# A nanobody against an alphaproteobacterial arginine transporter

The surface this nanobody covers on an arginine transporter from Alphaproteobacteria is largely helical. It takes in a hydrophobic patch, an adjoining loop and the C-terminal helix, where small residues lie among charged and aromatic ones.

Target sequence: MKTFAFAAALAVFSVPVIEAHAGPIESACLRSDRPGASRGLCGCIQNAADLTLTRGDQKQAARFFRDPHEAQEVRQSDRRRDAAFWERYRRFGATAEAFCS

Starting nanobody: DVQLVESGGGLVQPGGSLRLSCAASGFTSLFYMLGWFRQAPGKEREFIGAITWFLGITYYADSEQGRFTISRDNSKNTLYLQMNSLRPEDTAVYYCAKKKRGARDPTDPENYGYWGQGTLVTVSS

Computed backbone of the complex, before any changes:
Amino acid sequence: MKTFAFAAALAVFSVPVIEAHAGPIESACLRSDRPGASRGLCGCIQNAADLTLTRGDQKQAARFFRDPHEAQEVRQSDRRRDAAFWERYRRFGATAEAFCS
Amino acid sequence: DVQLVESGGGLVQPGGSLRLSCAASGFTSLFYMLGWFRQAPGKEREFIGAITWFLGITYYADSEQGRFTISRDNSKNTLYLQMNSLRPEDTAVYYCAKKKRGARDPTDPENYGYWGQGTLVTVSS
Repeated sequence: MKTFAFAAALAVFSVPVIEAHAGPIESACLRSDRPGASRGLCGCIQNAADLTLTRGDQKQAARFFRDPHEAQEVRQSDRRRDAAFWERYRRFGATAEAFCS
Repeated sequence: DVQLVESGGGLVQPGGSLRLSCAASGFTSLFYMLGWFRQAPGKEREFIGAITWFLGITYYADSEQGRFTISRDNSKNTLYLQMNSLRPEDTAVYYCAKKKRGARDPTDPENYGYWGQGTLVTVSS
């Protein structure tokens, strides 16, 4: 006669999955009036941003959703910092185009 | 049935400006890049620039130093190429094209799967 007291250590690792807020690219995308903006697409674009842009870059890029003329000003800027940002921003665009379908 | 139709070409004097349009239709996805190319007589097709449709991120050939501007109007499904300070060397047939999904290099015409018929721009004094 075998008595197995399996204390099911269903330890209660209730790790709260706190998705506190969408990232800055996802939030700007979802608030846009662009045709086809959806949770799926905007989330994918955020993932591309996480791979290619710094946190500060993402805040700047988020503004471009609302005001594309700011992107043109940065593209034309002579400042080394803006040129470096523009290279990362181009890589972000290529990454999002390749992976978000 | 992707369709790309260029318009706005014509004869212009050196130093002039011209705006080309590309009417785009038949897309079933939001994930694409459109490009502008040109081909002068006897030369290979040359990349001018491209734009991601949804994001609006622009790419320009290094040789196009600020004279050309790519934009789009999502509500009209239209791509634009604004050309300023035109020179005789800009004489070419200008093409709008759609990049193949996943292709890496936007400057390579082999990476574009759909092409418009082209619109002729002649810059002559």

Residues are numbered sequentially along each chain, not by an antibody scheme. All structures and binding outcomes here are computed, and none is measured.

## CDR2 and CDR3 along the C-terminal helix

The first mutant, R to K at position 101 in CDR3, leaves predicted binding about the same. Arginine rests against the target's terminal S101, while lysine only grazes it and E97, so close contact here seems to matter little. Arginine stays.

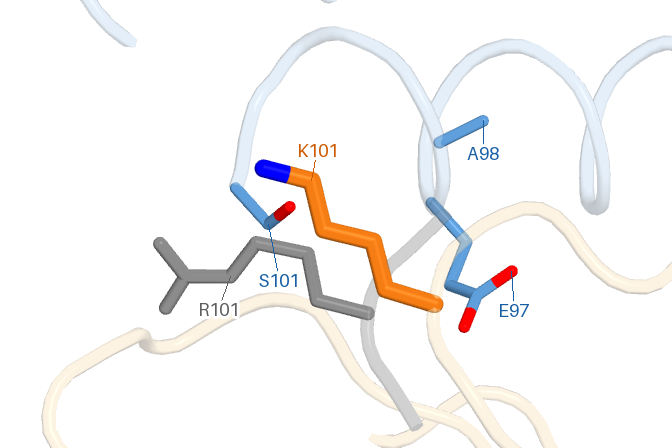
R to K at position 101 near target E97, A98 and S101, with the old side chain gray, the new one orange and target residues blue. Each close-up shows one of several predicted models, with close polar atoms joined by dashes; the description keeps to bonds found in a majority of the models.

I to V at position 57 in CDR2 performs on a par with the start in silico and is not kept. The shorter side chain still meets target Y89 and trades F92 for G93, apparently an even exchange.

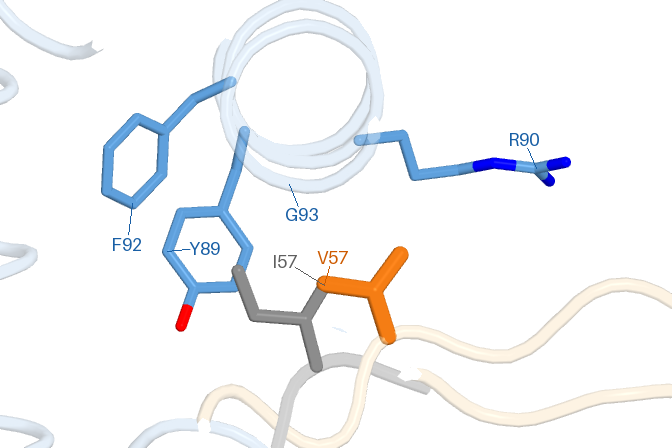
I to V at position 57, with target Y89, R90, F92 and G93.

Pairing G to I at position 56 in CDR2 with R to L at position 101 brings no appreciable predicted change. Isoleucine lies against target R34 and P68, where glycine only brushed R34, and leucine meets target E97 as well as S101. Binder Y59, however, loses its hydrogen bonds to the backbone of target R90 and A94. These effects may cancel, and neither substitution is retained.

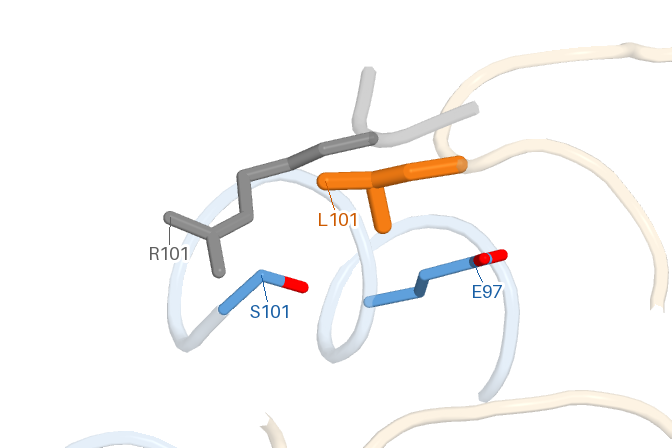
R to L at position 101, with target E97 and S101.

With R to L at position 104 in CDR3, predicted binding is much stronger, and this mutant becomes the best design so far. Arginine had no steady partner. Leucine lightly touches target A94 and A98, and binder I57 gains contact with target R90. Such modest contacts hardly explain the size of the gain, though a nonpolar side chain plausibly suits these alanines better than a charged one.

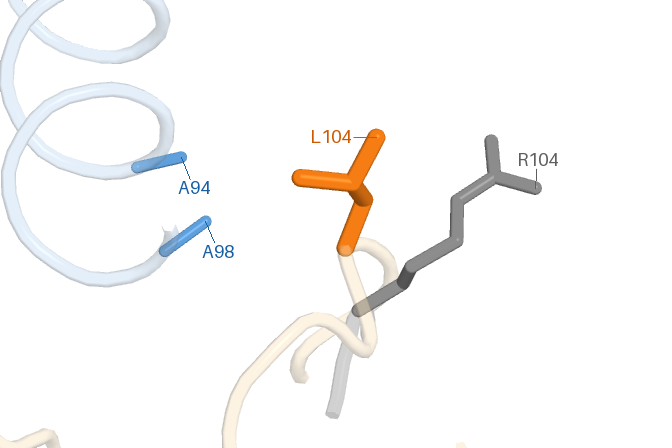
R to L at position 104, with target A94 and A98.

T to V at position 52 in CDR2 causes a large predicted loss and is dropped. Valine presses on target G93, which threonine only skimmed, and binder I57 loses target R90. The two side chains are similar in size, so the hydroxyl may be needed, or a methyl in its place may crowd the helix.

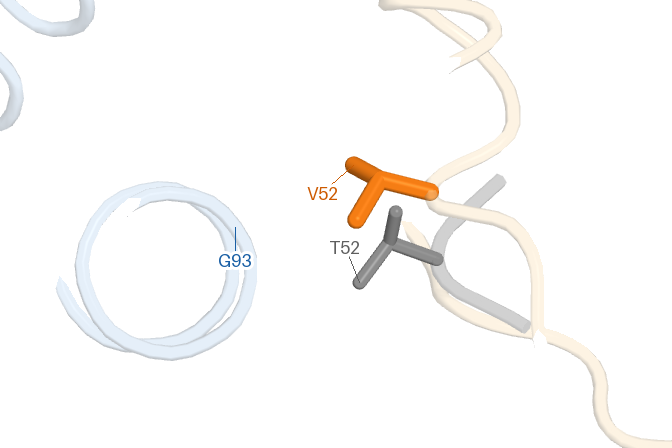
T to V at position 52, with target G93.

The mutant carrying Y to H at position 59 in CDR2 and R to T at position 101 underperforms the best design so far in silico. Histidine contacts and hydrogen-bonds to target R90 but lacks tyrosine's bonds to the R90 and A94 backbone. Threonine only brushes target E97, A98 and S101, and binder I57 again loses R90. Histidine's shorter reach is a plausible cause, but it is not tested alone. Both substitutions are discarded.

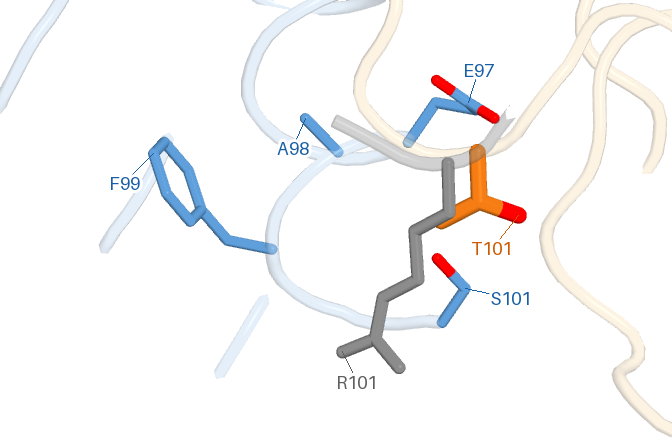
R to T at position 101, with target E97, A98, F99 and S101.

## CDR1 and CDR3 around the target's C-terminus

In CDR1, S to N at position 29 with F to L at position 31 leaves predicted binding essentially level. Asparagine sits more closely against target S101 than serine did. Leucine preserves phenylalanine's contacts with target L41, I45 and C100 but gives up A96, E97 and S101. The preserved hydrophobic contacts may be the important ones, or asparagine may compensate. The pair is not carried forward.

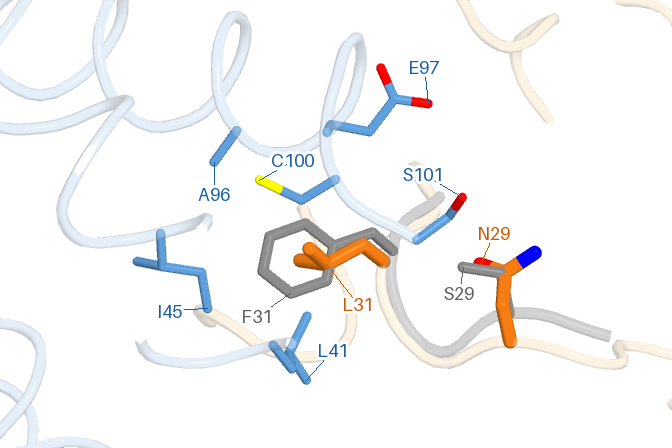
S to N at position 29 and F to L at position 31, with target L41, I45, A96, E97, C100 and S101.

P to Y at position 106 in CDR3 gives a large predicted gain and joins the best design so far. Proline made no lasting contact, whereas tyrosine lies against target A94, whose small side chain probably leaves room for a ring. Elsewhere, binder L30 moves from target G36 to P35, binder T52 meets target E97, and binder L104 reaches target F99. The benefit may therefore be spread across the interface.

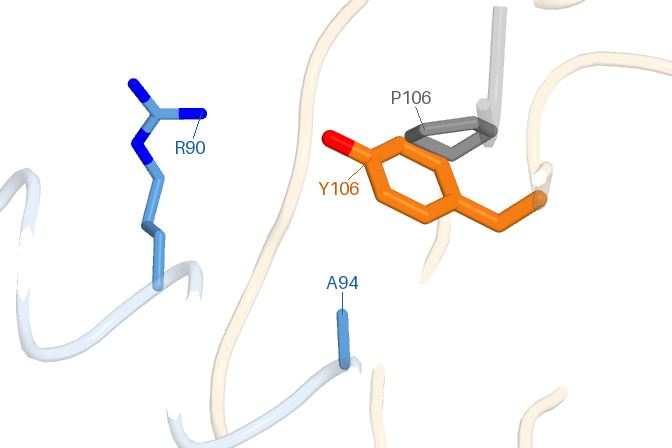
P to Y at position 106, with target R90 and A94.

Predicted binding is much weaker after G to S at position 102 in CDR3, so glycine stays. Serine keeps the backbone-to-backbone hydrogen bond with target A98 and even adds a bond to that backbone. The contacts do not explain the loss; perhaps the loop needs a conformation that glycine adopts more easily.

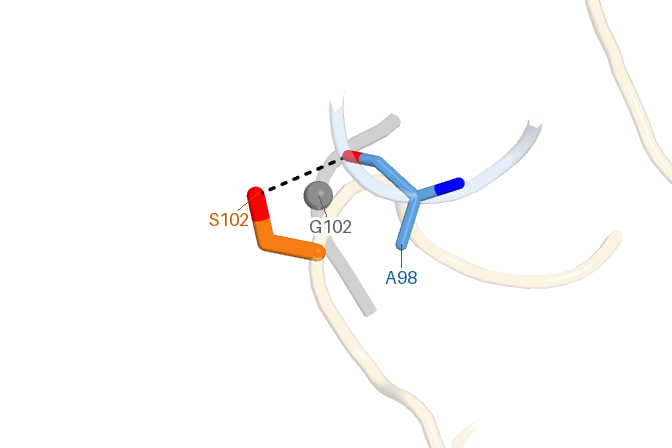
G to S at position 102, with target A98.

## CDR2, the hydrophobic patch and its rim

Combining T to Q at position 58 in CDR2 with R to P at position 101 outperforms the best design so far in silico, and both are carried forward. Threonine only grazed target R75 and R90, while the longer glutamine hydrogen-bonds to R75. Proline just touches target S101, giving up the close contact and hydrogen bond to its backbone that arginine makes at this stage. The new bond or a stiffer CDR3 could be responsible, but their effects cannot be separated.

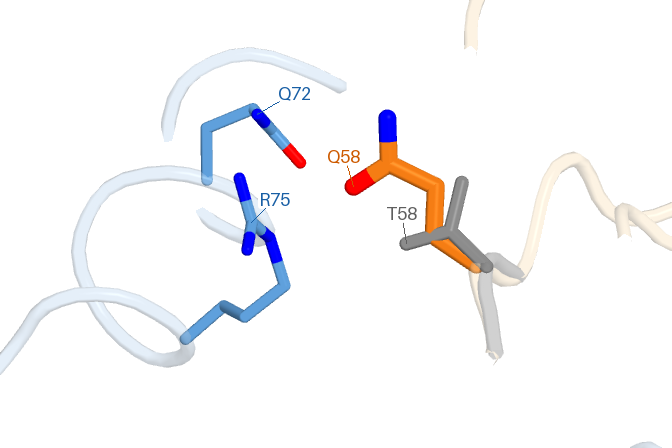
T to Q at position 58, with target Q72 and R75.

L to W at position 55 and I to W at position 57, both in CDR2, together produce a large predicted loss and are rejected. Leucine nestled against target I45, F65 and F92, and isoleucine against Y89, R90 and F92. Neither tryptophan can be placed with confidence, so excess bulk is only a reasonable guess.

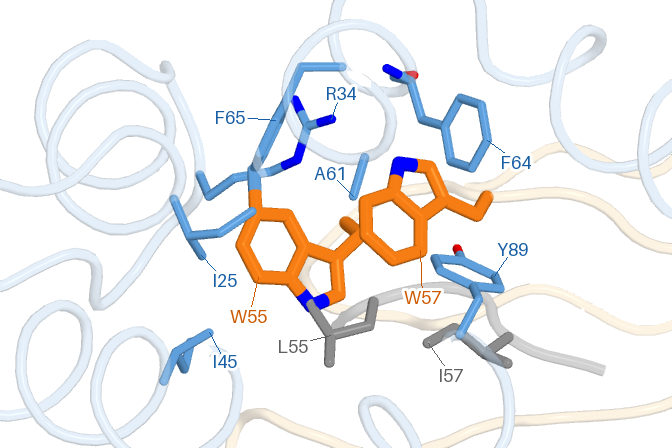
L to W at position 55 and I to W at position 57, with target residues including R34, I45, F65 and Y89.

The mutant with F to Y at position 54 and L to M at position 55 underperforms by a wide margin in silico and is set aside. Tyrosine keeps the backbone hydrogen bond to target R34 and contact with R34, L41 and I45, but loses C29 and A37. Methionine retains only target F92. Binder I57 and K99 lose their packing against target R90 and E97, respectively, while binder L30 regains target G36. A hydroxyl in nonpolar surroundings, thinner coverage of the patch, or both may be to blame.

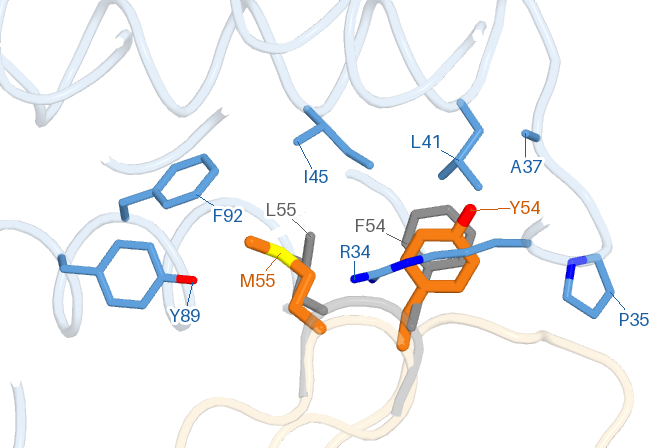
F to Y at position 54 and L to M at position 55, with target residues including R34, A37, L41, I45 and F92.

T to D at position 52 makes predicted binding far weaker and is not adopted. Threonine lay against target E97; aspartate instead contacts and hydrogen-bonds to Y89, and the nanobody shifts. Binder F31 loses target L41 and C100, although binder S29, L30 and L55 find new contacts. Repulsion from E97 may contribute, but since neutral valine also fares poorly, the site seems to favor threonine's particular shape and polarity.

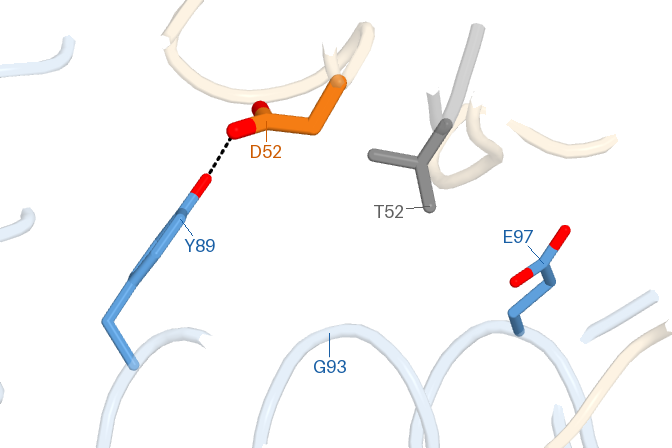
T to D at position 52, with target Y89, G93 and E97.

## The helix face around target E97 and A98

A predicted loss follows L to Q at position 104, and leucine is retained. Leucine now rests on target T95 and A98, whereas glutamine holds only A98. Taken with the original arginine, this suggests a preference for a nonpolar side chain.

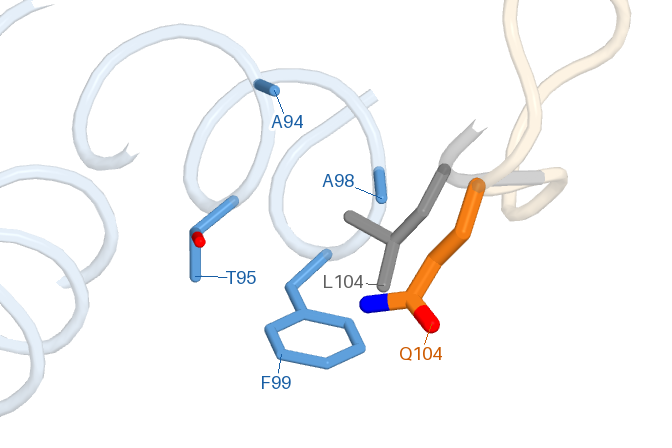
L to Q at position 104, with target A94, T95, A98 and F99.

With P to H at position 101 and G to I at position 102, the nanobody greatly underperforms in silico, and neither is kept. Histidine loses proline's light touch on target S101, and isoleucine leans on E97 without glycine's backbone bond to A98. Binder M33 parts from target E97, binder Q58 loses its bond to target R75, and binder L30 slips from target P35 to G36. Framework Y60 engages target Q72 and R75. The serine mutant makes removal of glycine a likely cause, though histidine may contribute.

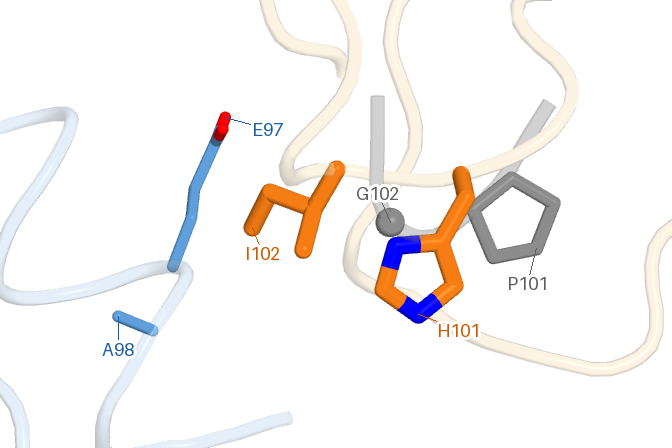
P to H at position 101 and G to I at position 102, with target E97 and A98 and the old binder overlaid on the new pose.

F to R at position 31, together with K to N at position 99 in CDR3, yields much weaker predicted binding and is discarded. Of phenylalanine's target partners, arginine keeps only S101. Asparagine merely brushes target E97, with which lysine formed a salt bridge. Binder I57 gains target G93, but binder Y59 and Y106 no longer rest on target A94, and binder G102 loses its bond to target A98. Lost hydrophobic contact and lost charge pairing could each matter.

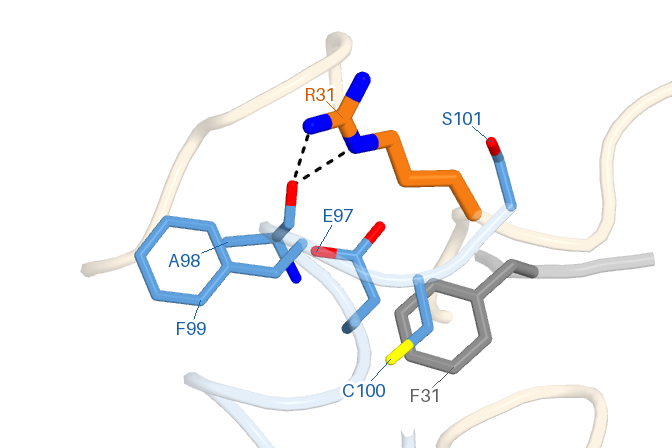
F to R at position 31, with target E97 through S101 and the old binder overlaid on the new pose.

## The interface as a whole

The best design overall carries T to Q at position 58, R to P at position 101, R to L at position 104 and P to Y at position 106. It far outperforms the start in silico, and its interface is modelled with confidence.

Final nanobody: DVQLVESGGGLVQPGGSLRLSCAASGFTSLFYMLGWFRQAPGKEREFIGAITWFLGIQYYADSEQGRFTISRDNSKNTLYLQMNSLRPEDTAVYYCAKKKPGALDYTDPENYGYWGQGTLVTVSS

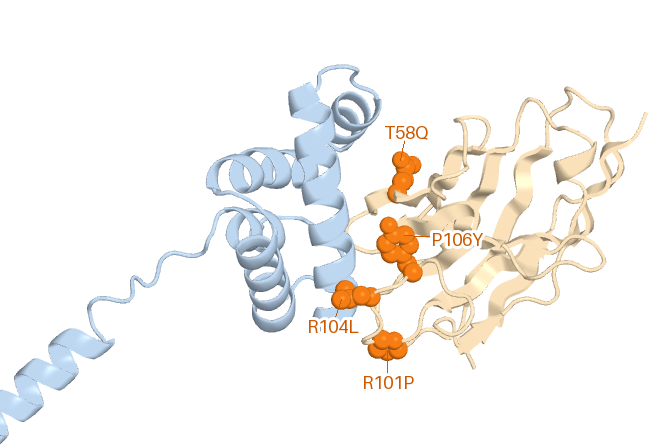
The whole final complex, with the target pale blue, the binder pale orange and side chains that differ from the start as orange spheres.

The predictions favor nonpolar side chains at binder positions 31, 54, 55 and 57, covering target L41, I45, F65, Y89 and F92. Along the C-terminal helix, the clearest gains come from leucine at 104 and tyrosine at 106, facing target A94, T95 and A98. Polar links complete the modelled interface: binder K99 pairs with target E97, binder Y59 and G102 bond to the helix backbone, and binder Q58 reaches target R75.

The predictions also favor keeping threonine at 52 and glycine at 102, while position 101 tolerates several side chains and 57 accepts valine. They disfavor glutamine or arginine at 104. On the less certain evidence of paired substitutions, they also argue against tryptophans at 55 and 57, added polarity at 31 or 54, histidine at 59 and removal of the charge at 99.